# Reading the interface between a minibinder and peptidase U61

An arginine, long and positively charged, stands out among the alanines, valines and leucines of a helix on peptidase U61 from Actinomycetes. This helix forms most of the site addressed here by a 90-residue minibinder.

Target sequence: MRLLVPGDRVALVSPAGPAVPAKVLAGVAVLRSWGLEVTTPVVEPWSLPYLAGSDAARAEEFVTAWCSDVAAVVCVRGGYGCLRMADLVPWKDLPPRLFVGSSDVTVLHAELNAAGRPTVFGPMPGTSDFVDDPVAQQRLRSLLFEGVSSWTAGTPVAPGTARGVLTGGNAALLAAAVGGPRWARPADGAIALLEDIGEEPYRLDRILTQLLRAGWFAPVSGIVLGSWTDCGDVSSVLHDRLSGLGVPILGDFGFGHCAGQWSLPLGVEAVLDTSARSLRLA

Starting binder: GKTEEELERLFDEWIPALTAAIRAFVANTDPGDEEKRREDARFLAEELRETGIFTEEETRRLLRRLIRRLEEEGDEGAAALARDLLEEFQ

A model of the two together, with the target as the first chain:
Amino acid sequence: MRLLVPGDRVALVSPAGPAVPAKVLAGVAVLRSWGLEVTTPVVEPWSLPYLAGSDAARAEEFVTAWCSDVAAVVCVRGGYGCLRMADLVPWKDLPPRLFVGSSDVTVLHAELNAAGRPTVFGPMPGTSDFVDDPVAQQRLRSLLFEGVSSWTAGTPVAPGTARGVLTGGNAALLAAAVGGPRWARPADGAIALLEDIGEEPYRLDRILTQLLRAGWFAPVSGIVLGSWTDCGDVSSVLHDRLSGLGVPILGDFGFGHCAGQWSLPLGVEAVLDTSARSLRLA
Amino acid sequence: GKTEEELERLFDEWIPALTAAIRAFVANTDPGDEEKRREDARFLAEELRETGIFTEEETRRLLRRLIRRLEEEGDEGAAALARDLLEEFQ
């Protein structure tokens, strides 16, 4: 994964929902304060107010950013819309670029990782999760500029070790992608990263059950659970749905929709060790 | 024309965001580097104007309120950048 240096150019894109202008300005200022040159996305009113533009416009912005002379493409906000635009992107033709996003952007991570490209699951500059959270900012900055390759966090849930490619993201979005034209299970031995927000326990049960029924977990060799903000008490659902897989599980890792979230790479090989509470790139 | 109610809602939204932006610049700039501080102020002024959300007078009102809060909190570094930013709209 190529590291950023001061002076590098970054393109912000809006593949999903519209971002609040005040938050975008603040997020751009943060990135600029790191020494980056930042281009802002075009945000246009659309008849569906939860989308930052038509599917075609969002896809065109995305492809244009990837094909420009930038070091990184960074999603400004999640929300909804990435699944709608994903079919319009020529994934195999995109040049290599550093890519950052989370939440709804999980769908785009899956496409890029399937094409052999590492990505970064982390906070987005047009959100309060980034703008109002200096710890989350510093954790993203360290990964992008310094190449952090080891994390000690979380609580052992099921013991063991695993080695495999990091995959996953937002659980609801992983489930929503099932049955799509490029949908595939994780690579054999993959380590699954899972988080969500605002899904009641029975809805989380449905999401995990859909993934289990689709065979998504079949090749998974280990699990790292992030945050479950505003989901109520999900510990019973996570235990019930996942414990039967017989793989090591590290919980409460502190990535996803949470304060001070860790930024983590996807599409790269790692070693999970629950007794050491560690995740380390291989 | 915005109503005063609409303007107040925008100020409530924008003051925390501008404060975060200003503090980010201050945290990554040497305290005595006035030239960099003015460069950051010009950048923020250009970004604010590009939004098209506020008139010049509304921007001055917003920034005076922001400066007052930063001074009351004793955040002199942020207040200095905010004053340079206000100067861009004089």
């Amino acid at each position: 994964m190529r590291l950023l240096v001061p002076g590098d150019r970054v393109a912000l894109v809006s593949p999903a929902g519209p971002a609040v202008p005040a938050k975008v300005l603040a997020g751009v200022a943060v990135l600029r304060s790191w020494g980056l040159e930042v281009t802002t996305p075009v945000v246009e009113p659309w008849s569906l107010p939860y989308l930052a533009g038509s599917d075609a416009a969002r896809a065109e912005e995305f492809v244009t950013a990837w094909c420009s002379d930038v070091a990184a493409v960074v999603c400004v906000r999640g929300g909804y819309g990435c699944l709608r635009m994903a079919d319009l992107v020529p994934w195999k033709d995109l040049p290599p670029r550093l890519f950052v996003g989370s939440s709804d952007v999980t769908v785009l991570h899956a496409e890029l990782n399937a094409a052999g490209r590492p990505t970064v699951f982390g906070p987005m500059p047009g959100t309060s999760d980034f703008v109002d959270d200096p710890v989350a900012q510093q954790r993203l900055r360290s990964l992008l500029f310094e190449g952090v390759s080891s994390w000690t966090a979380g609580t052992p849930v099921a013991p063991g070790t695993a080695r495999g490619v990091l995959t996953g993201g937002n659980a609801a979005l992983l489930a929503a992608a099932v049955g799509g034209p490029r949908w595939a299970r994780p690579a054999d031995g993959a380590i699954a990263l899972l988080e969500d927000i605002g899904e009641e326990p029975y809805r989380l049960d449905r999401i995990l059950t859909q993934l289990l029924r689709a065979g998504w977990f079949a090749p998974v060799s280990g699990i790292v659970l992030g945050s479950w903000t505003d989901c109520g008490d999900v510990s019973s659902v996570l235990h019930d749905r996942l414990s039967g897989l017989g793989v090591p599980i590290l919980g409460d890792f502190g990535f996803g929709h949470c304060a001070g979230q860790w930024s983590l790479p996807l599409g790269v090989e790692a070693v999970l060790d629950t007794s050491a509470r560690s995740l380390r790139l291989a | 024309g915005k109503t005063e109610e609409e303007l107040e809602r925008l100020f409530d939204e924008w003051i925390p965001a501008l404060t975060a932006a200003i503090r980010a610049f201050v945290a990554n700039t040497d305290p005595g580097d006035e030239e960099k501080r003015r460069e950051d102020a010009r950048f923020l002024a250009e970004e604010l104007r590009e939004t098209g959300i506020f008139t010049e007078e509304e921007t001055r009102r917003l920034l005076r309120r922001l400066i007052r809060r930063l001074e009351e909190e004793g955040d002199e570094g942020a207040a200095a950048l905010a004053r340079d930013l206000l100067e861009e709209f004089q």

All structures and outcomes are computed rather than measured, and each effect comes from comparing predicted interfaces. Every mutant is made from, and judged against, the best design so far, called the template.

Mutant 1. D40N replaces an aspartate in binder helix 2 that has no consistent contact with the target. The mutant is predicted to bind much more tightly and becomes the template. The asparagine makes no lasting contact either, so contacts do not explain the gain, although removing a negative charge might act indirectly.

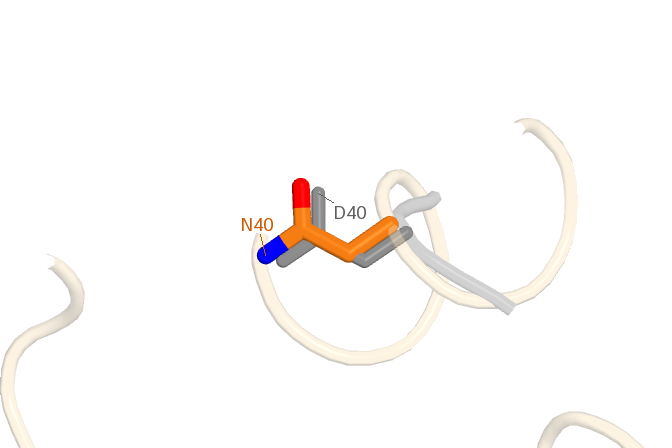
D40N, with the old side chain gray and the new one orange; target residues, blue in these close-ups, are too distant to appear here. Dashes in these pictures mark polar contacts in a single prediction; the description keeps to bonds found in a majority of the models.

Mutant 2. E13N changes a helix 1 glutamate that rests against target A22. The modelled interaction gets much weaker, and E13 stays. Asparagine only grazes A22, while binder F43 picks up target A29. The glutamate's length or charge may matter, but this mutation removes both at once.

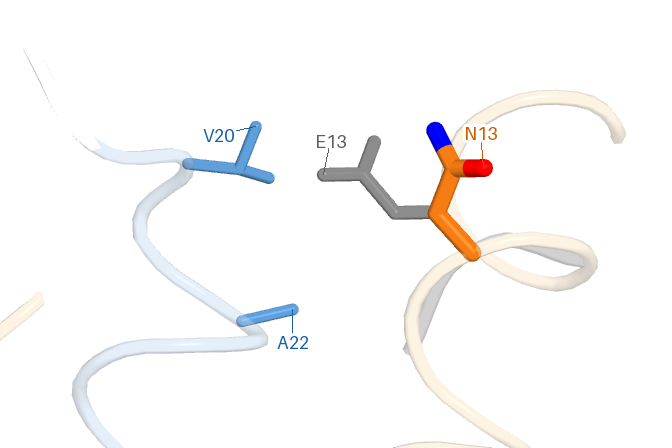
E13N, with target V20 and A22.

Mutant 3. A20V enlarges a helix 1 alanine that just brushes target V131. This is predicted to boost binding, so the template now carries D40N+A20V. The valine sits against target A26 and V131. Its two extra methyl groups probably fill a nonpolar gap between these separate stretches of the target.

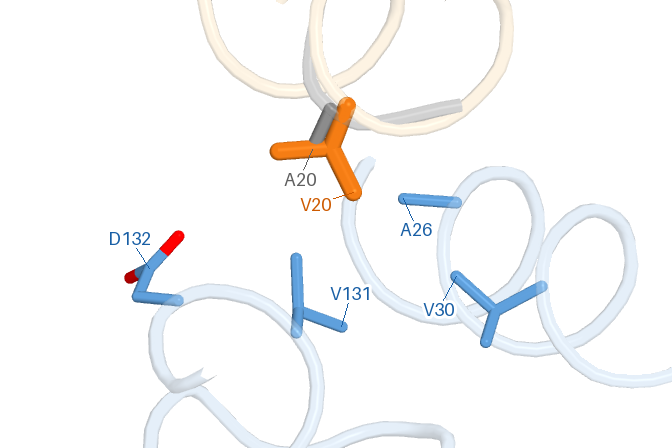
A20V, with target A26, V30, V131 and D132.

Mutant 4. V20F puts an aromatic ring where the binder's new valine meets target A26 and V131. Predicted binding drops sharply, and valine is kept. The phenylalanine cannot be placed reliably, so its contacts are unknown. A plausible reading is that the ring is too large for the gap.

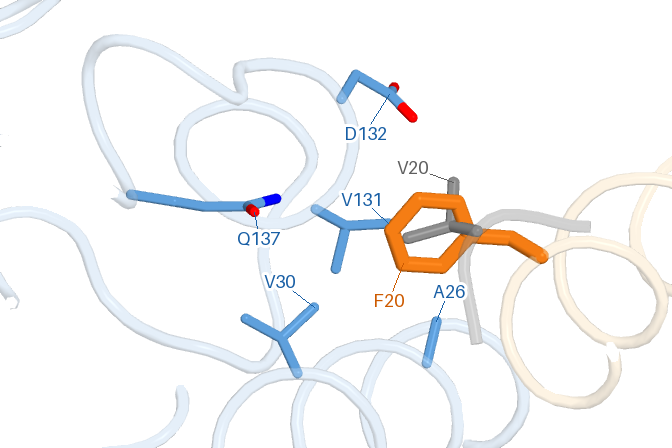
V20F, with target A26, V30, V131, D132 and Q137.

Mutant 5. A24L lengthens the helix 1 alanine lying against target V30. The mutant is predicted to bind far more weakly and is set aside. Again, no trustworthy bound arrangement emerges. Alanine suits places where helices approach closely, and leucine may wedge these two apart.

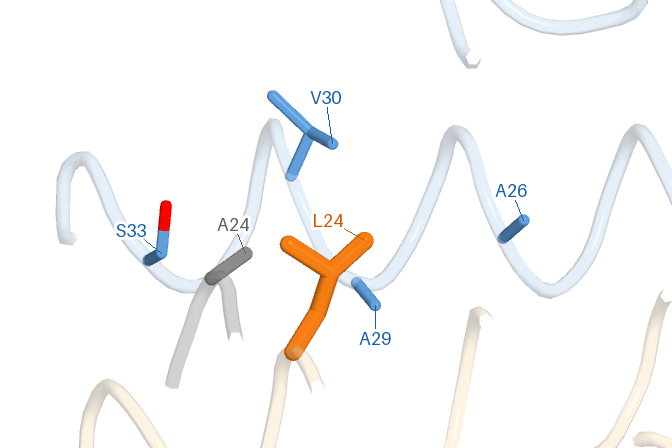
A24L, with target A26, A29, V30 and S33.

Mutant 6. W14E swaps a helix 1 tryptophan, which covers target P21, A22 and L25, for glutamate. The mutation is predicted to diminish binding greatly, so W14 remains. Glutamate finds no stable partner, and the binder shifts. Binder E13 and A17 leave target A22, and binder V20 leaves target A26, while binder A21, A24 and N28 meet target L25, A26 and A29, respectively. The ring likely anchors the helix on a nonpolar patch that offers a carboxylate little.

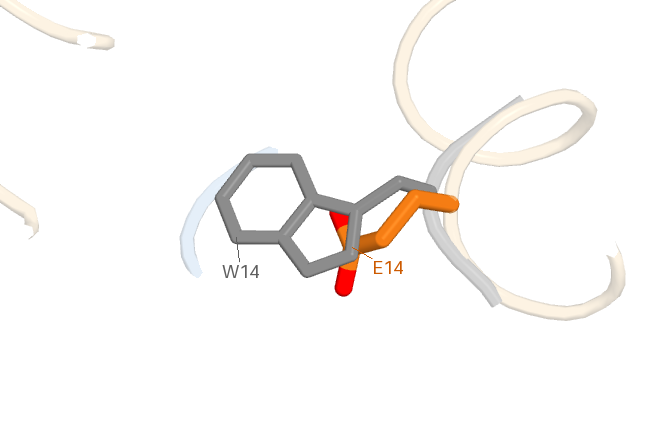
W14E, with the old binder overlaid on the new pose and no target residue near enough to draw.

Mutant 7. W14F tries a smaller ring in place of the same tryptophan over target P21, A22 and L25. Predicted binding is about the same, and the template keeps W14. Phenylalanine holds P21 and A22 but loses L25, and binder E13 slips off A22. Taken with W14E, this suggests that nonpolar cover of P21 and A22 matters more than the full reach of tryptophan.

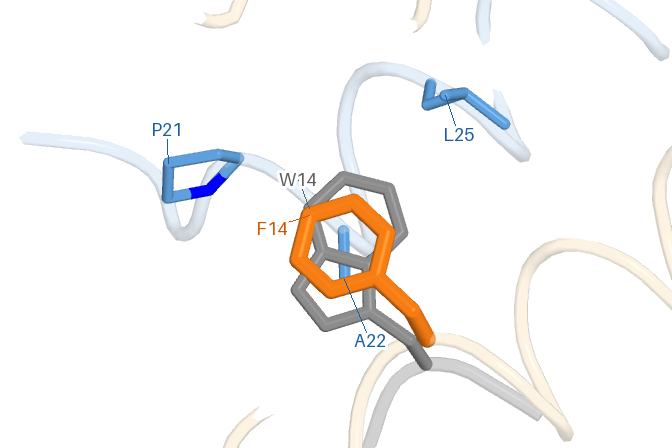
W14F, with target P21, A22 and L25.

Mutant 8. V20S puts a small polar residue in place of the binder valine touching target A26 and V131. The modelled interaction gets weaker, and valine again stays. Serine loses A26 and only skims target V131 and D132. The position seems to favor a medium nonpolar side chain, with alanine and serine too small and phenylalanine too large.

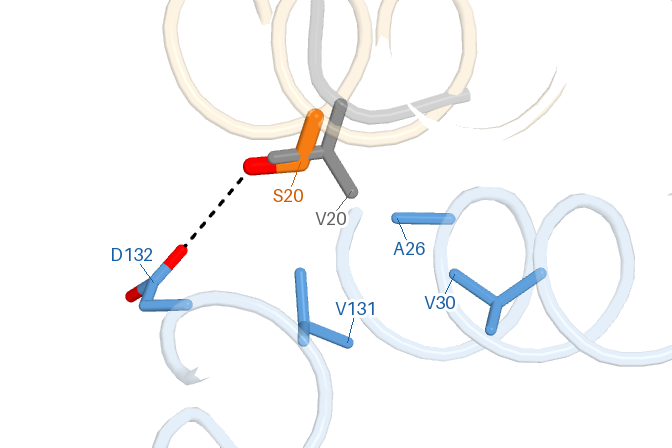
V20S, with target A26, V30, V131 and D132.

Mutant 9. L44A trims a helix 2 leucine that has only glancing contact with target L25 and A29. This mutant is predicted to bind much more weakly and is dropped. Alanine has no persistent contact with the target. So large a cost for so light a touch suggests that leucine also supports the binder's own packing behind the interface.

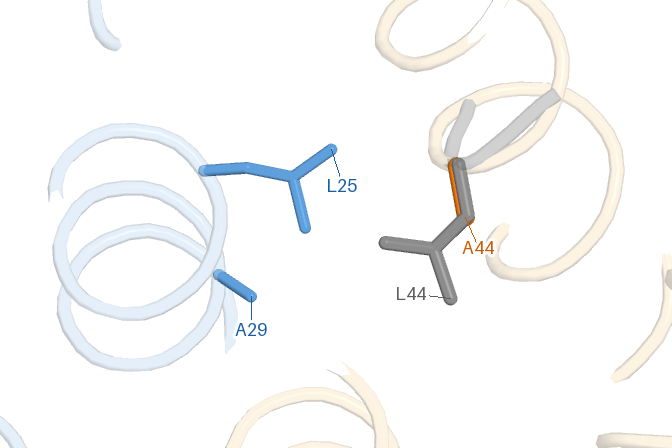
L44A, with target L25 and A29.

Mutant 10. T59A alters a helix 3 threonine with no regular target contact. The modelled interaction is essentially unchanged, and T59 is retained. Alanine does not engage the target either, although binder L48 loses its contact with target L25. That contact appears dispensable here.

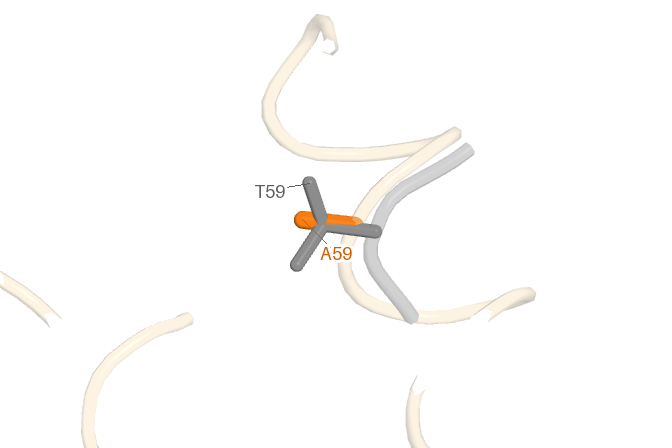
T59A, with no target residue close enough to show.

Mutant 11. L44Y introduces tyrosine where the binder leucine lightly meets target L25 and A29. It is predicted to diminish binding severely, leaving the template as it is. Tyrosine presses more fully on both residues, but binder F43 loses target V28 and binder E47 loses target L25. The ring may gain its contacts by displacing its neighbors. With alanine also costly, leucine's size looks well matched to this space.

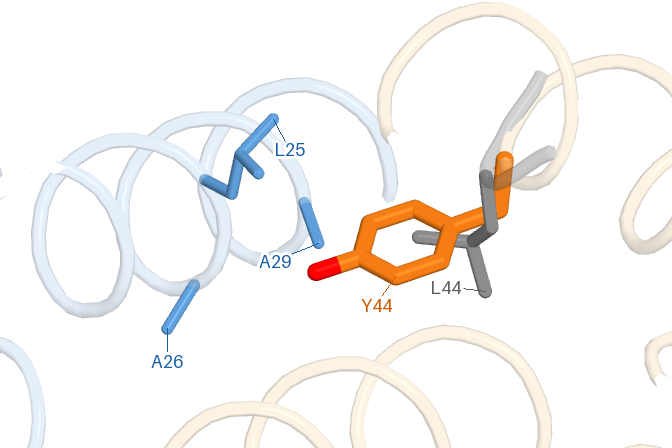
L44Y, with target L25, A26 and A29.

Mutant 12. F43W expands the helix 2 ring that lies on target V28 and R32, the site's prominent arginine. Predicted binding hardly moves, and F43 stays. Tryptophan keeps both contacts and adds target A29. Either ring can presumably lie along the arginine's side chain, with little to gain from extra surface.

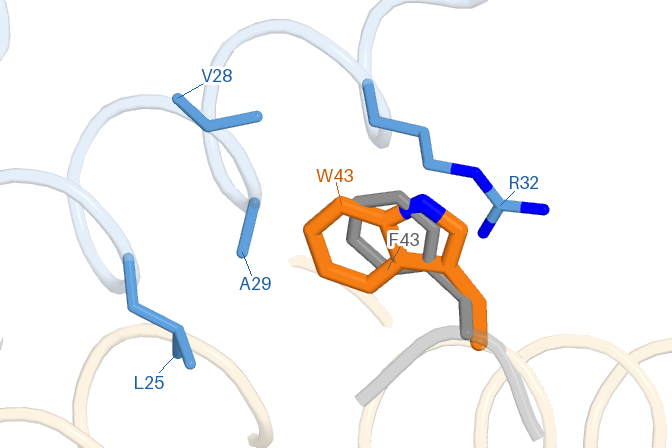
F43W, with target L25, V28, A29 and R32.

Mutant 13. E13I replaces the binder glutamate beside target A22 with a branched nonpolar residue. The modelled interaction gets far weaker, so glutamate is kept. Isoleucine makes no sustained target contact. Losing A22 is an incomplete explanation, since W14F breaks the same contact without evident cost. Both E13N and E13I remove a long, charged side chain, which may contribute in ways the contacts do not show.

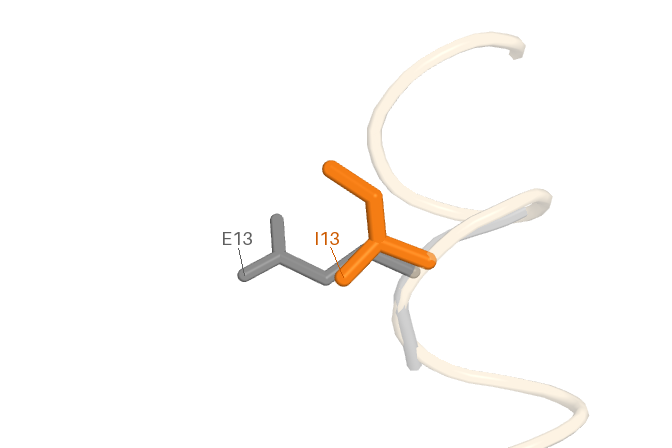
E13I, with the old binder overlaid on the new pose and no target residue near enough to draw.

Mutant 14. F25K substitutes lysine for the helix 1 phenylalanine spanning target A29, R32 and S33. The result is predicted to bind far more weakly and is not carried forward. Lysine settles on no target residue. Binder N28 loses its original hydrogen bonds to target S33 and R141 and bonds to the S33 backbone instead, while binder F43 leaves target V28. New contacts from binder E13 to target V20 and from binder A24 to target A29 do not compensate. Removing the ring and putting a positive charge near R32 probably unsettles this end of the interface.

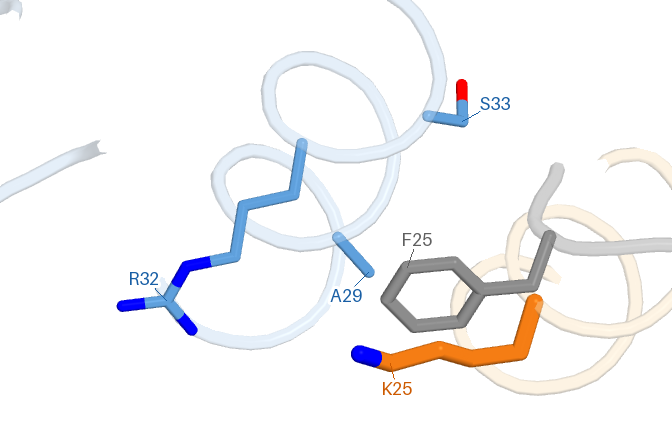
F25K, with target A29, R32 and S33.

Mutant 15. A17Y places tyrosine at a helix 1 alanine that touches target A22. Predicted binding stays roughly level, and the template keeps alanine. Tyrosine reaches target A22, K23, A26 and V131, while binder E13 loses A22. There appears to be room for a ring, but its added contacts bring no net benefit.

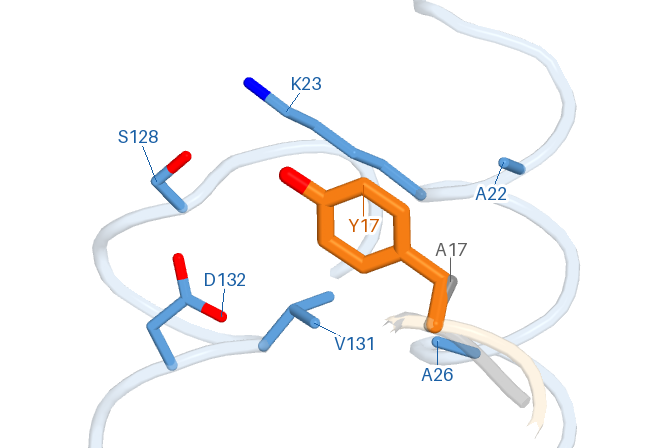
A17Y, with target A22, K23, A26, S128, V131 and D132.

The best design overall is D40N+A20V, which is predicted to bind much more tightly than the starting binder and has a confidently modelled interface.

Final binder: GKTEEELERLFDEWIPALTVAIRAFVANTDPGDEEKRRENARFLAEELRETGIFTEEETRRLLRRLIRRLEEEGDEGAAALARDLLEEFQ

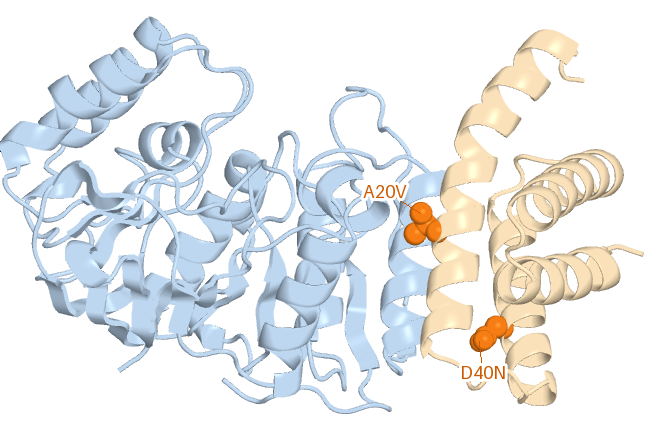
The final complex, with the target pale blue, the binder pale orange and the changed side chains, N40 and V20, as orange spheres.

The predictions favor a binder that covers the target's largely nonpolar helix with an aromatic ring near each end. Tryptophan or phenylalanine at binder position 14 covers target P21 and A22, and phenylalanine at 25 covers target A29, R32 and S33. Between them, size appears decisive: valine at 20, alanine at 24 and leucine at 44 fare best among the residues tried. Position 43 accepts phenylalanine or tryptophan, and position 17 accepts alanine or tyrosine.

Among the binder's polar residues, the predictions prefer glutamate at 13 and asparagine over aspartate at 40, for reasons the contacts leave open. In the final model, binder N28 hydrogen-bonds to target S33 and R141, and binder E39 forms a salt bridge with target R32, though no mutant tests either directly. The changes to avoid, by these predictions, are charged replacements for the rings at 14 and 25, extra bulk at 20, 24 or 44, and smaller side chains at 20 or 44.